# Mutational analysis of a minibinder against PdxT

The target was the pyridoxal 5'-phosphate synthase subunit PdxT.

Target sequence: MTAHVGVLALQGDTREHLAALREAGAEASTVRRLSELAAVDALVIPGGESTAISHLLREFDLLEPLRARIAEGMPCYGSCAGMILLATEIADAGVPGRAAVPLKGIDMTVRRNAFGRQVDSFEGDIDFVGLDTPVHAVFIRAPWVERIGPDVEVLARADDHIVAVRQGPMFATAFHPEVTGDRRIHKLFVDSL

Starting binder sequence: GGYFYYNRIDEMTYEDLKEFLRSAYEEAVSFVEPEDRAGFDAIYEEASELVEKYAYTDPDKKYDVSLDFAVKLVRLQDAVEEARR

Predicted structure:
């Protein structure tokens, strides 16, 4: 049975995520509407601006339906802003009235823009649990994880900061695997479905 | 391209935002016959008004304008997918 994986298409680069999911053997489509969310087996949440994505989720009536699917155990992979949104708690979530809102898929505290504003983007090779060779990770205004619950598995660290995690069917990276062409992160997600 | 995609819209200059909108619109309508573009043109006009509003909005309130603009970008992409059906 082929998994049908949605890509949340409110902000962020959906094209590379769609390609990576299809190369991993999934059926993949964009999600902007409730009917599309209801039709998928799993969801990828791309990067972007987490406060803007939160606003858009409300504007398009997707916030509570998405939270419900996650609470029911729908597998989700979040990249960058997607990691932020999958948290139960978000440090530096934004200004009052404009804060990013957690989807509460992974028991963790995630800090936005954690690698500092002096370095908007950087890249490097990191060890990743489940992969035989390092991942070339691209960090763009990236978060890190400050706290994890007892059921959260750490998959990668950069400079001793947690930058990739898994909890049950929920998976998150602080970096953007979609921009390098290395499909192994998407493959790990699809294979877990 | 990718650089713009990963930055906050409210941190962009007026000229950058105009060019981003023009580029997004041109890509969106690239497969649409001119006579079928009315809906895309309406969204483009609404988004263009927001780009102008952005230029004259106080810095501490530009973020709210950028959210309204982001909504128009999503509607543009939704219209593209409807047209491809």
């Amino acid at each position: 049975m082929t998994a049908h994986v949605g890509v949340l298409a409110l902000q962020g680069d959906t094209r590379e995520h769609l390609a990576a999911l299809r190369e991993a053997g999934a059926e993949a489509s964009t999600v902007r509407r409730l009917s599309e969310l209801a039709a998928v087996d799993a969801l990828v949440i791309p990067g972007g601006e987490s406060t803007a994505i939160s606003h858009l989720l409300r504007e398009f009536d997707l916030l509570e339906p998405l939270r419900a699917r996650i609470a029911e155990g729908m597998p989700c992979y979040g990249s960058c802003a997607g990691m932020i949104l999958l948290a139960t708690e978000i440090a530096d979530a934004g200004v009052p009235g404009r804060a990013a809102v957690p989807l509460k898929g992974i028991d963790m505290t995630v800090r936005r823009n954690a690698f500092g504003r002096q370095v908007d983007s950087f890249e490097g090779d990191i060890d990743f649990v489940g992969l035989d060779t390092p991942v070339h990770a691209v960090f763009i205004r990236a978060p890190w994880v400050e706290r994890i619950g007892p059921d959260v598995e750490v998959l990668a660290r950069a400079d001793d900061h947690i930058v990739a995690v898994r909890q049950g069917p929920m998976f998150a990276t602080a970096f953007h695997p979609e921009v390098t062409g290395d499909r192994r992160i998407h493959k790990l997600f699809v294979d877990s479905l | 391209g990718g650089y713009f995609y990963y930055n906050r819209i409210d941190e962009m200059t007026y000229e950058d935002l105009k060019e981003f909108l023009r580029s997004a619109y041109e890509e969106a309508v690239s497969f649409v016959e001119p006579e079928d573009r009315a809906g895309f043109d309406a969204i483009y006009e609404e988004a263009s008004e927001l780009v102008e509003k952005y230029a004259y909005t106080d810095p501490d309130k530009k973020y709210d304008v950028s959210l309204d603009f982001a909504v128009k970008l999503v509607r543009l992409q939704d219209a593209v997918e409807e047209a491809r059906r």

Binding was judged from predicted interfaces, so structures and outcomes alike were computed rather than measured.

(1) The first variant carried Y63V, in helix 3 of the binder. In the starting design, which served as the initial reference, this tyrosine hydrogen-bonded to target T51 and the backbone of A52, and rested against R98. After Y63V, the binder was predicted to hold the target far more loosely than the reference did. No reliable binding pose emerged. Valine is short and has no hydroxyl group, so it probably could replace neither the hydrogen bonds nor the ring's contact with the arginine.

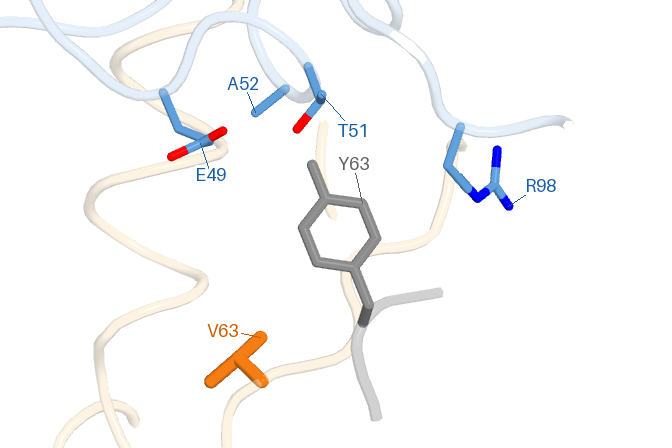
Y63V, with the variant laid onto the earlier design's pose, showing the old side chain in gray, the new one in orange and target E49, T51, A52 and R98 in blue. These views use one predicted model apiece and draw its polar contacts as dashes; the text follows the consensus of the predictions, so the two can differ.

(2) Y63E replaced the same tyrosine, the partner of target T51, A52 and R98, with a flexible acidic residue. In the predictions, this mutation seemed to hurt binding. The glutamate kept a hydrogen bond to T51 but neither of the other contacts, and binder A70 no longer touched target L56. A polar group of sufficient reach apparently reproduced only part of the tyrosine's role.

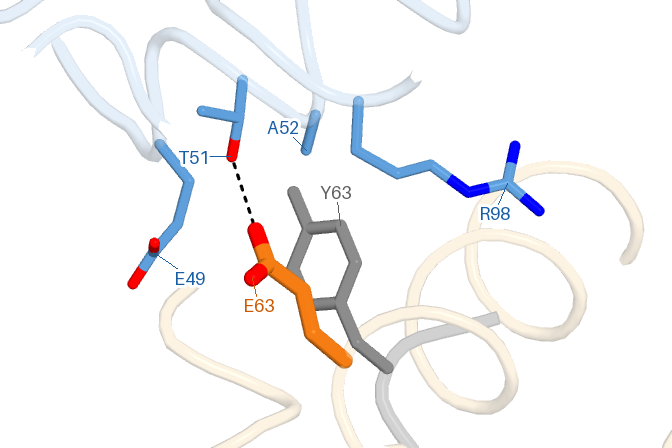
Binder mutation Y63E with target E49, T51, A52 and R98.

(3) A24N altered an alanine in binder helix 1 that made no consistent contact with the target. Its effect on predicted binding was favorable, and this variant became the reference. The asparagine also lacked a regular target partner, while binder Y6 lost its contacts with target I140 and H176. These changes did not explain the gain, which may have arisen indirectly through the binder's own structure.

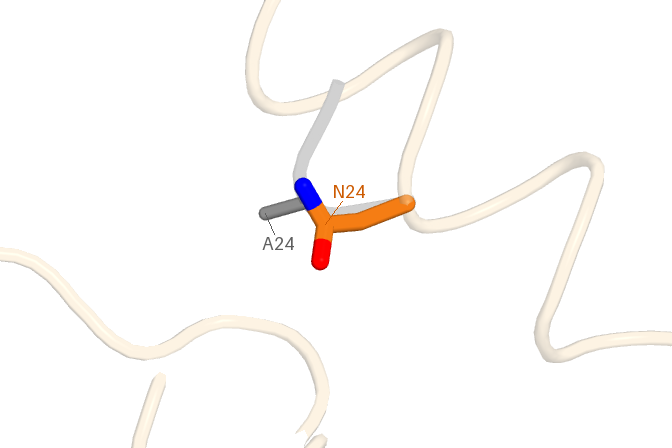
Binder mutation A24N, with no target residue near enough to be drawn.

(4) E81K reversed the charge of a glutamate late in binder helix 3, which hydrogen-bonded to target T30 and formed a salt bridge with R32. In essence, the mutation left predicted binding as it was, and it was not retained. The lysine hydrogen-bonded to the side chain and backbone of T30 and paired with target E36. Elsewhere, binder Y6 regained its contacts, and binder D10 approached the similarly charged target E49. One salt bridge may simply have compensated for the other.

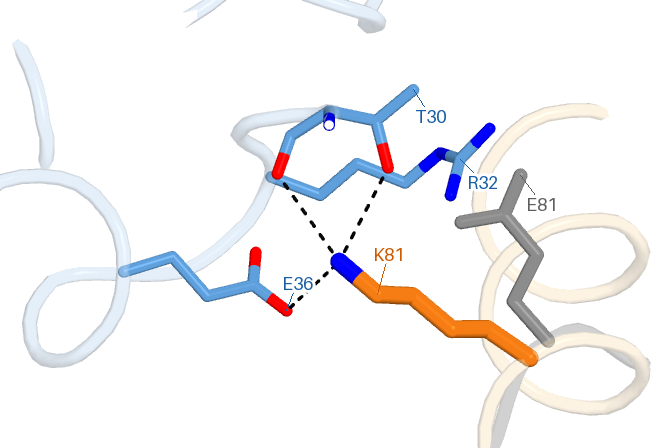
Binder mutation E81K with target T30, R32 and E36.

(5) E81L put a nonpolar side chain in place of the same partner of target T30 and R32. The modelled binder held the target about as tightly as the reference, which stayed unchanged. The leucine made no lasting contact, and the bonds from binder Y63 to target E49 and from binder E82 to target R33 disappeared, as did a potentially repulsive approach of binder R85 to R33. Together with E81K, this suggested that the polar contacts of position 81 contributed little overall.

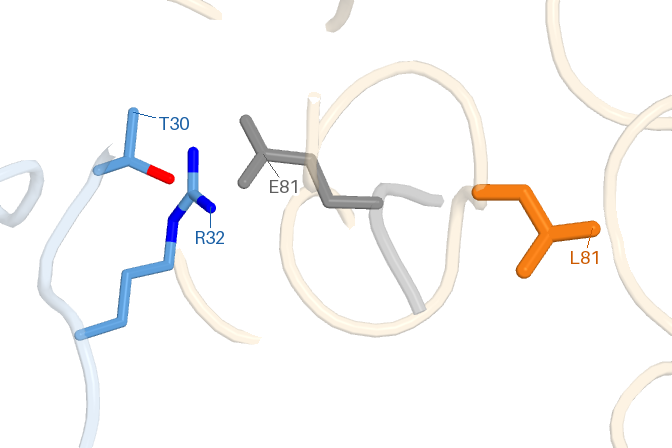
Binder mutation E81L with target T30 and R32.

(6) D64E lengthened by one methylene group the aspartate in binder helix 3 that formed a salt bridge with target R98. This appeared to weaken computed binding. The glutamate kept the salt bridge and also lay against R98, but the pose shifted, and binder Y6 touched target I140. Accommodating the longer side chain may have displaced the helix, so that conserving the charge was not enough.

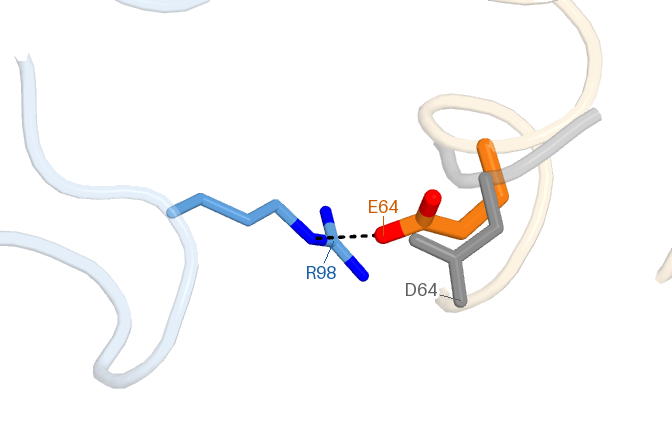
Binder mutation D64E with target R98.

(7) Y63D placed aspartate at the binder tyrosine that, in the current reference, hydrogen-bonded to target E49, T51 and the A52 backbone and leaned on R98. The predicted effect on binding was strongly detrimental. The binder could not be placed on the target with confidence. Aspartate is shorter than glutamate and, like valine, presumably lacked the reach to preserve even part of this network.

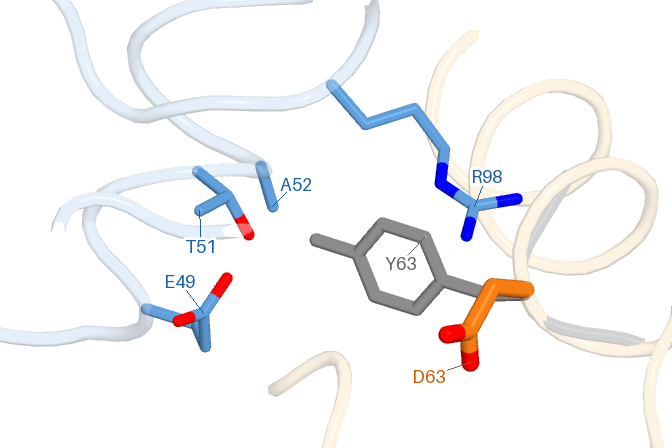
Binder mutation Y63D with target E49, T51, A52 and R98.

(8) V71L enlarged a valine in binder helix 3 that sat against L56, E59 and F60 on a target helix. What this mutation did was sharply reduce predicted binding. No dependable pose was obtained, so the leucine's contacts could not be assigned. Since both residues are hydrophobic, the likely cause was shape: the longer leucine may not have fitted between the closely apposed helices.

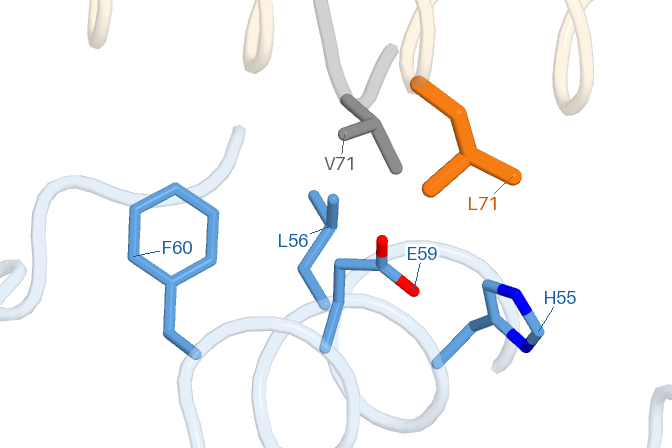
Binder mutation V71L with target H55, L56, E59 and F60.

(9) K61V changed a binder loop lysine, shortly before helix 3, that had no persistent target contact. After K61V, the binder was expected to grip the target more loosely than the reference. The valine found no partner either, but the pose shifted, and binder Y63 touched target T51 without hydrogen-bonding to it. A β-branched residue in this loop may have altered how the adjoining helix was presented.

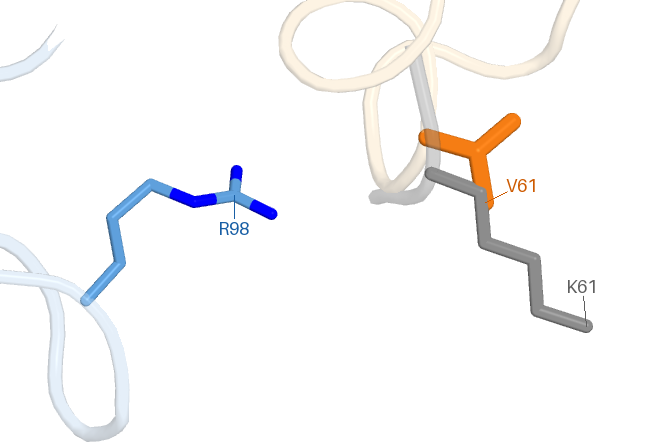
Binder mutation K61V with target R98.

(10) E82L substituted leucine for a glutamate near the end of binder helix 3 that formed a salt bridge with target R33. The mutation seemed to help predicted binding, and the A24N/E82L variant became the reference. The leucine only grazed R33, while binder E81 settled against target T30 and binder R85 no longer lay near R33. Closer packing and less repulsion between the arginines may have contributed, although E81L had also separated them without a net gain. The salt bridge itself appeared dispensable.

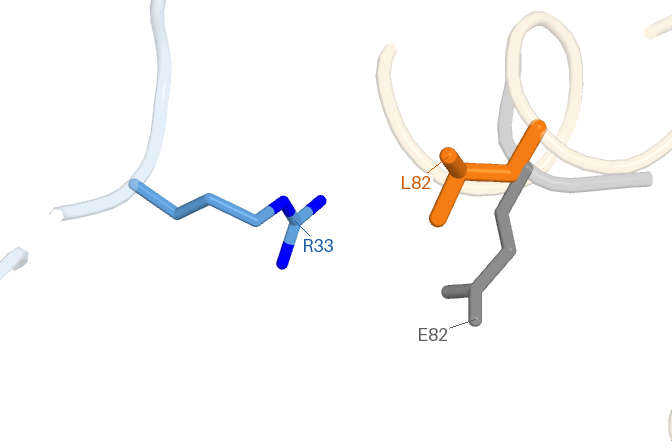
Binder mutation E82L with target R33.

(11) Y63V was next made in the new reference, where the binder tyrosine still engaged target E49, T51, A52 and R98. Its effect on computed binding was severely detrimental. The valine had no stable contact with the target. Farther along the helix, binder V71 lost target F60 and binder E81 lost target T30, although binder L82 now pressed against target R33. The spread of these losses suggested that the tyrosine helped to seat the whole helix.

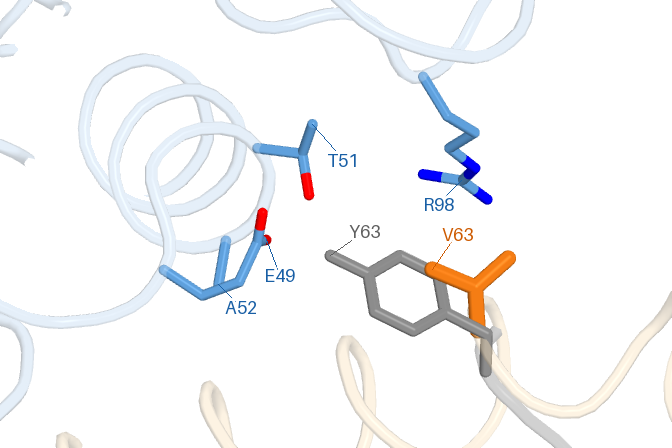
Binder mutation Y63V with target E49, T51, A52 and R98.

(12) D78W introduced tryptophan into binder helix 3, where the aspartate touched target R32, formed a salt bridge with R33 and lay near the likewise acidic E36. On balance, the mutation left predicted binding where it was, and it was not carried forward. The tryptophan hydrogen-bonded to the R32 backbone and lay against target R32, R33 and F60. As the pose shifted, binder Y3, F4 and N7 reached target I140, D13 and R141, respectively, but binder Y63 lost its hydrogen bonds to target E49 and T51. The gains and losses plausibly cancelled.

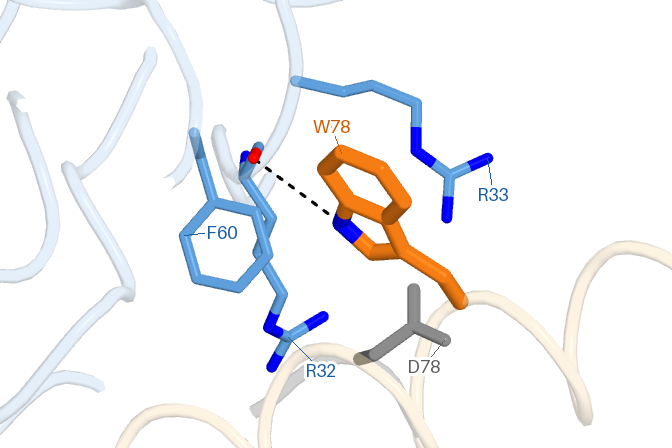
Binder mutation D78W with target R32, R33 and F60, the old binder laid onto the new pose.

(13) Y5Q replaced a tyrosine in the binder's N-terminal loop that rested on target R15 and hydrogen-bonded to R32. The resulting binder was predicted to hold the target less tightly than the reference. The glutamine touched target D13 instead. Binder Y63 lost its hydrogen bond to target T51, binder D64 its salt bridge with target R98, and binder E81 its packing against target T30. The aromatic residue may therefore have steadied the interface well beyond its own loop.

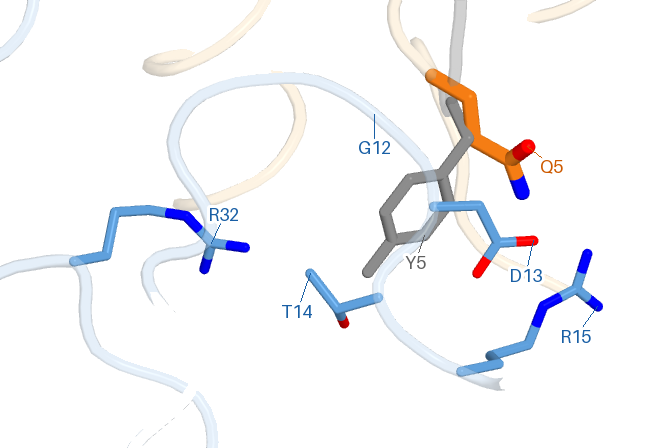
Binder mutation Y5Q with target G12, D13, T14, R15 and R32.

(14) R75S shortened an arginine in binder helix 3 that lay against target F60. According to the predictions, this seemed to hurt binding greatly. The serine made no sustained contact, and the binder adopted a different pose. Arginine can cover an aromatic ring with its long aliphatic segment and flat guanidinium group, and serine was probably too small to do so.

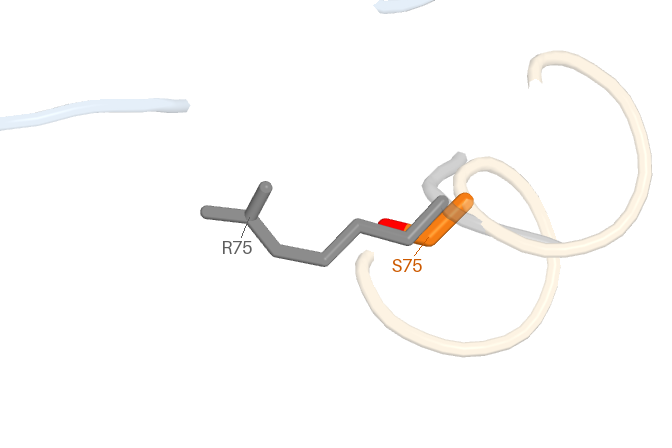
Binder mutation R75S, the old binder laid onto the new pose, with no target residue near enough to be drawn.

(15) R85Y exchanged the binder's C-terminal arginine, which formed a salt bridge with target E36, for tyrosine. The effect on modelled binding was unfavorable. The tyrosine found no regular partner, and binder E81 ceased to pack against target T30. Losing the charge pair may have loosened this end of the binder.

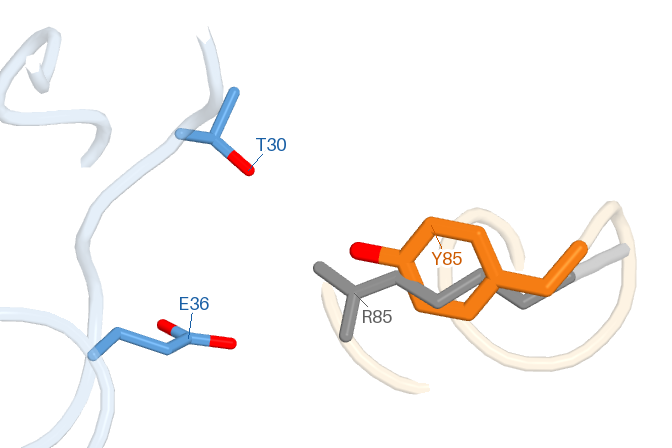
Binder mutation R85Y with target T30 and E36.

The best design overall was A24N/E82L. It was predicted to bind far better than the starting design, and its interface was modelled with confidence.

Final binder sequence: GGYFYYNRIDEMTYEDLKEFLRSNYEEAVSFVEPEDRAGFDAIYEEASELVEKYAYTDPDKKYDVSLDFAVKLVRLQDAVELARR

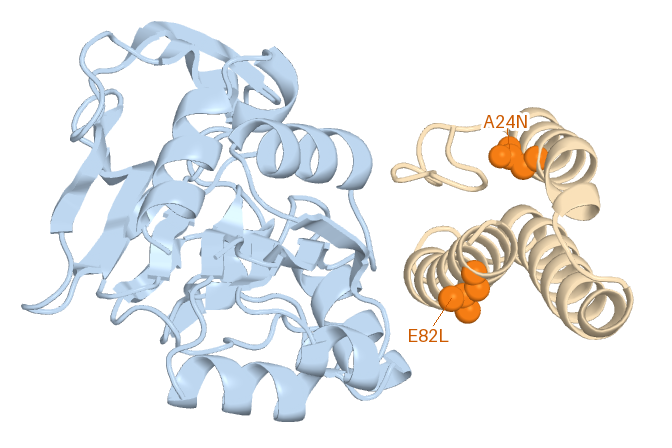
The whole final complex, with the target in pale blue, the binder in pale orange and the side chains that differ from the start as orange spheres.

Taken together, the predictions favored a binder that laid helix 3 across target A52, H55, L56 and F60 using the nonpolar residues L67, A70, V71 and V74, of which only V71 was varied. The most sensitive binder positions called for tyrosine at 63, combining hydrogen bonds with packing against target R98, a compact valine at 71, and a long arginine at 75 to cover target F60. Further support came from binder Y5 beside target R15 and R32, the short binder D64 opposite target R98, and binder R85 opposite target E36.

Away from direct contact, the predictions preferred asparagine to alanine at binder position 24 and lysine to valine at 61. Near the end of helix 3, they favored leucine over glutamate at 82 and tolerated tryptophan at 78 and lysine or leucine at 81, so a salt bridge alone did not mark a position as important. The changes to avoid, on this computed evidence, were replacing binder Y63 or Y5 with smaller nonaromatic residues, shortening R75, removing the charge at 85, and lengthening V71 or D64 by even one carbon.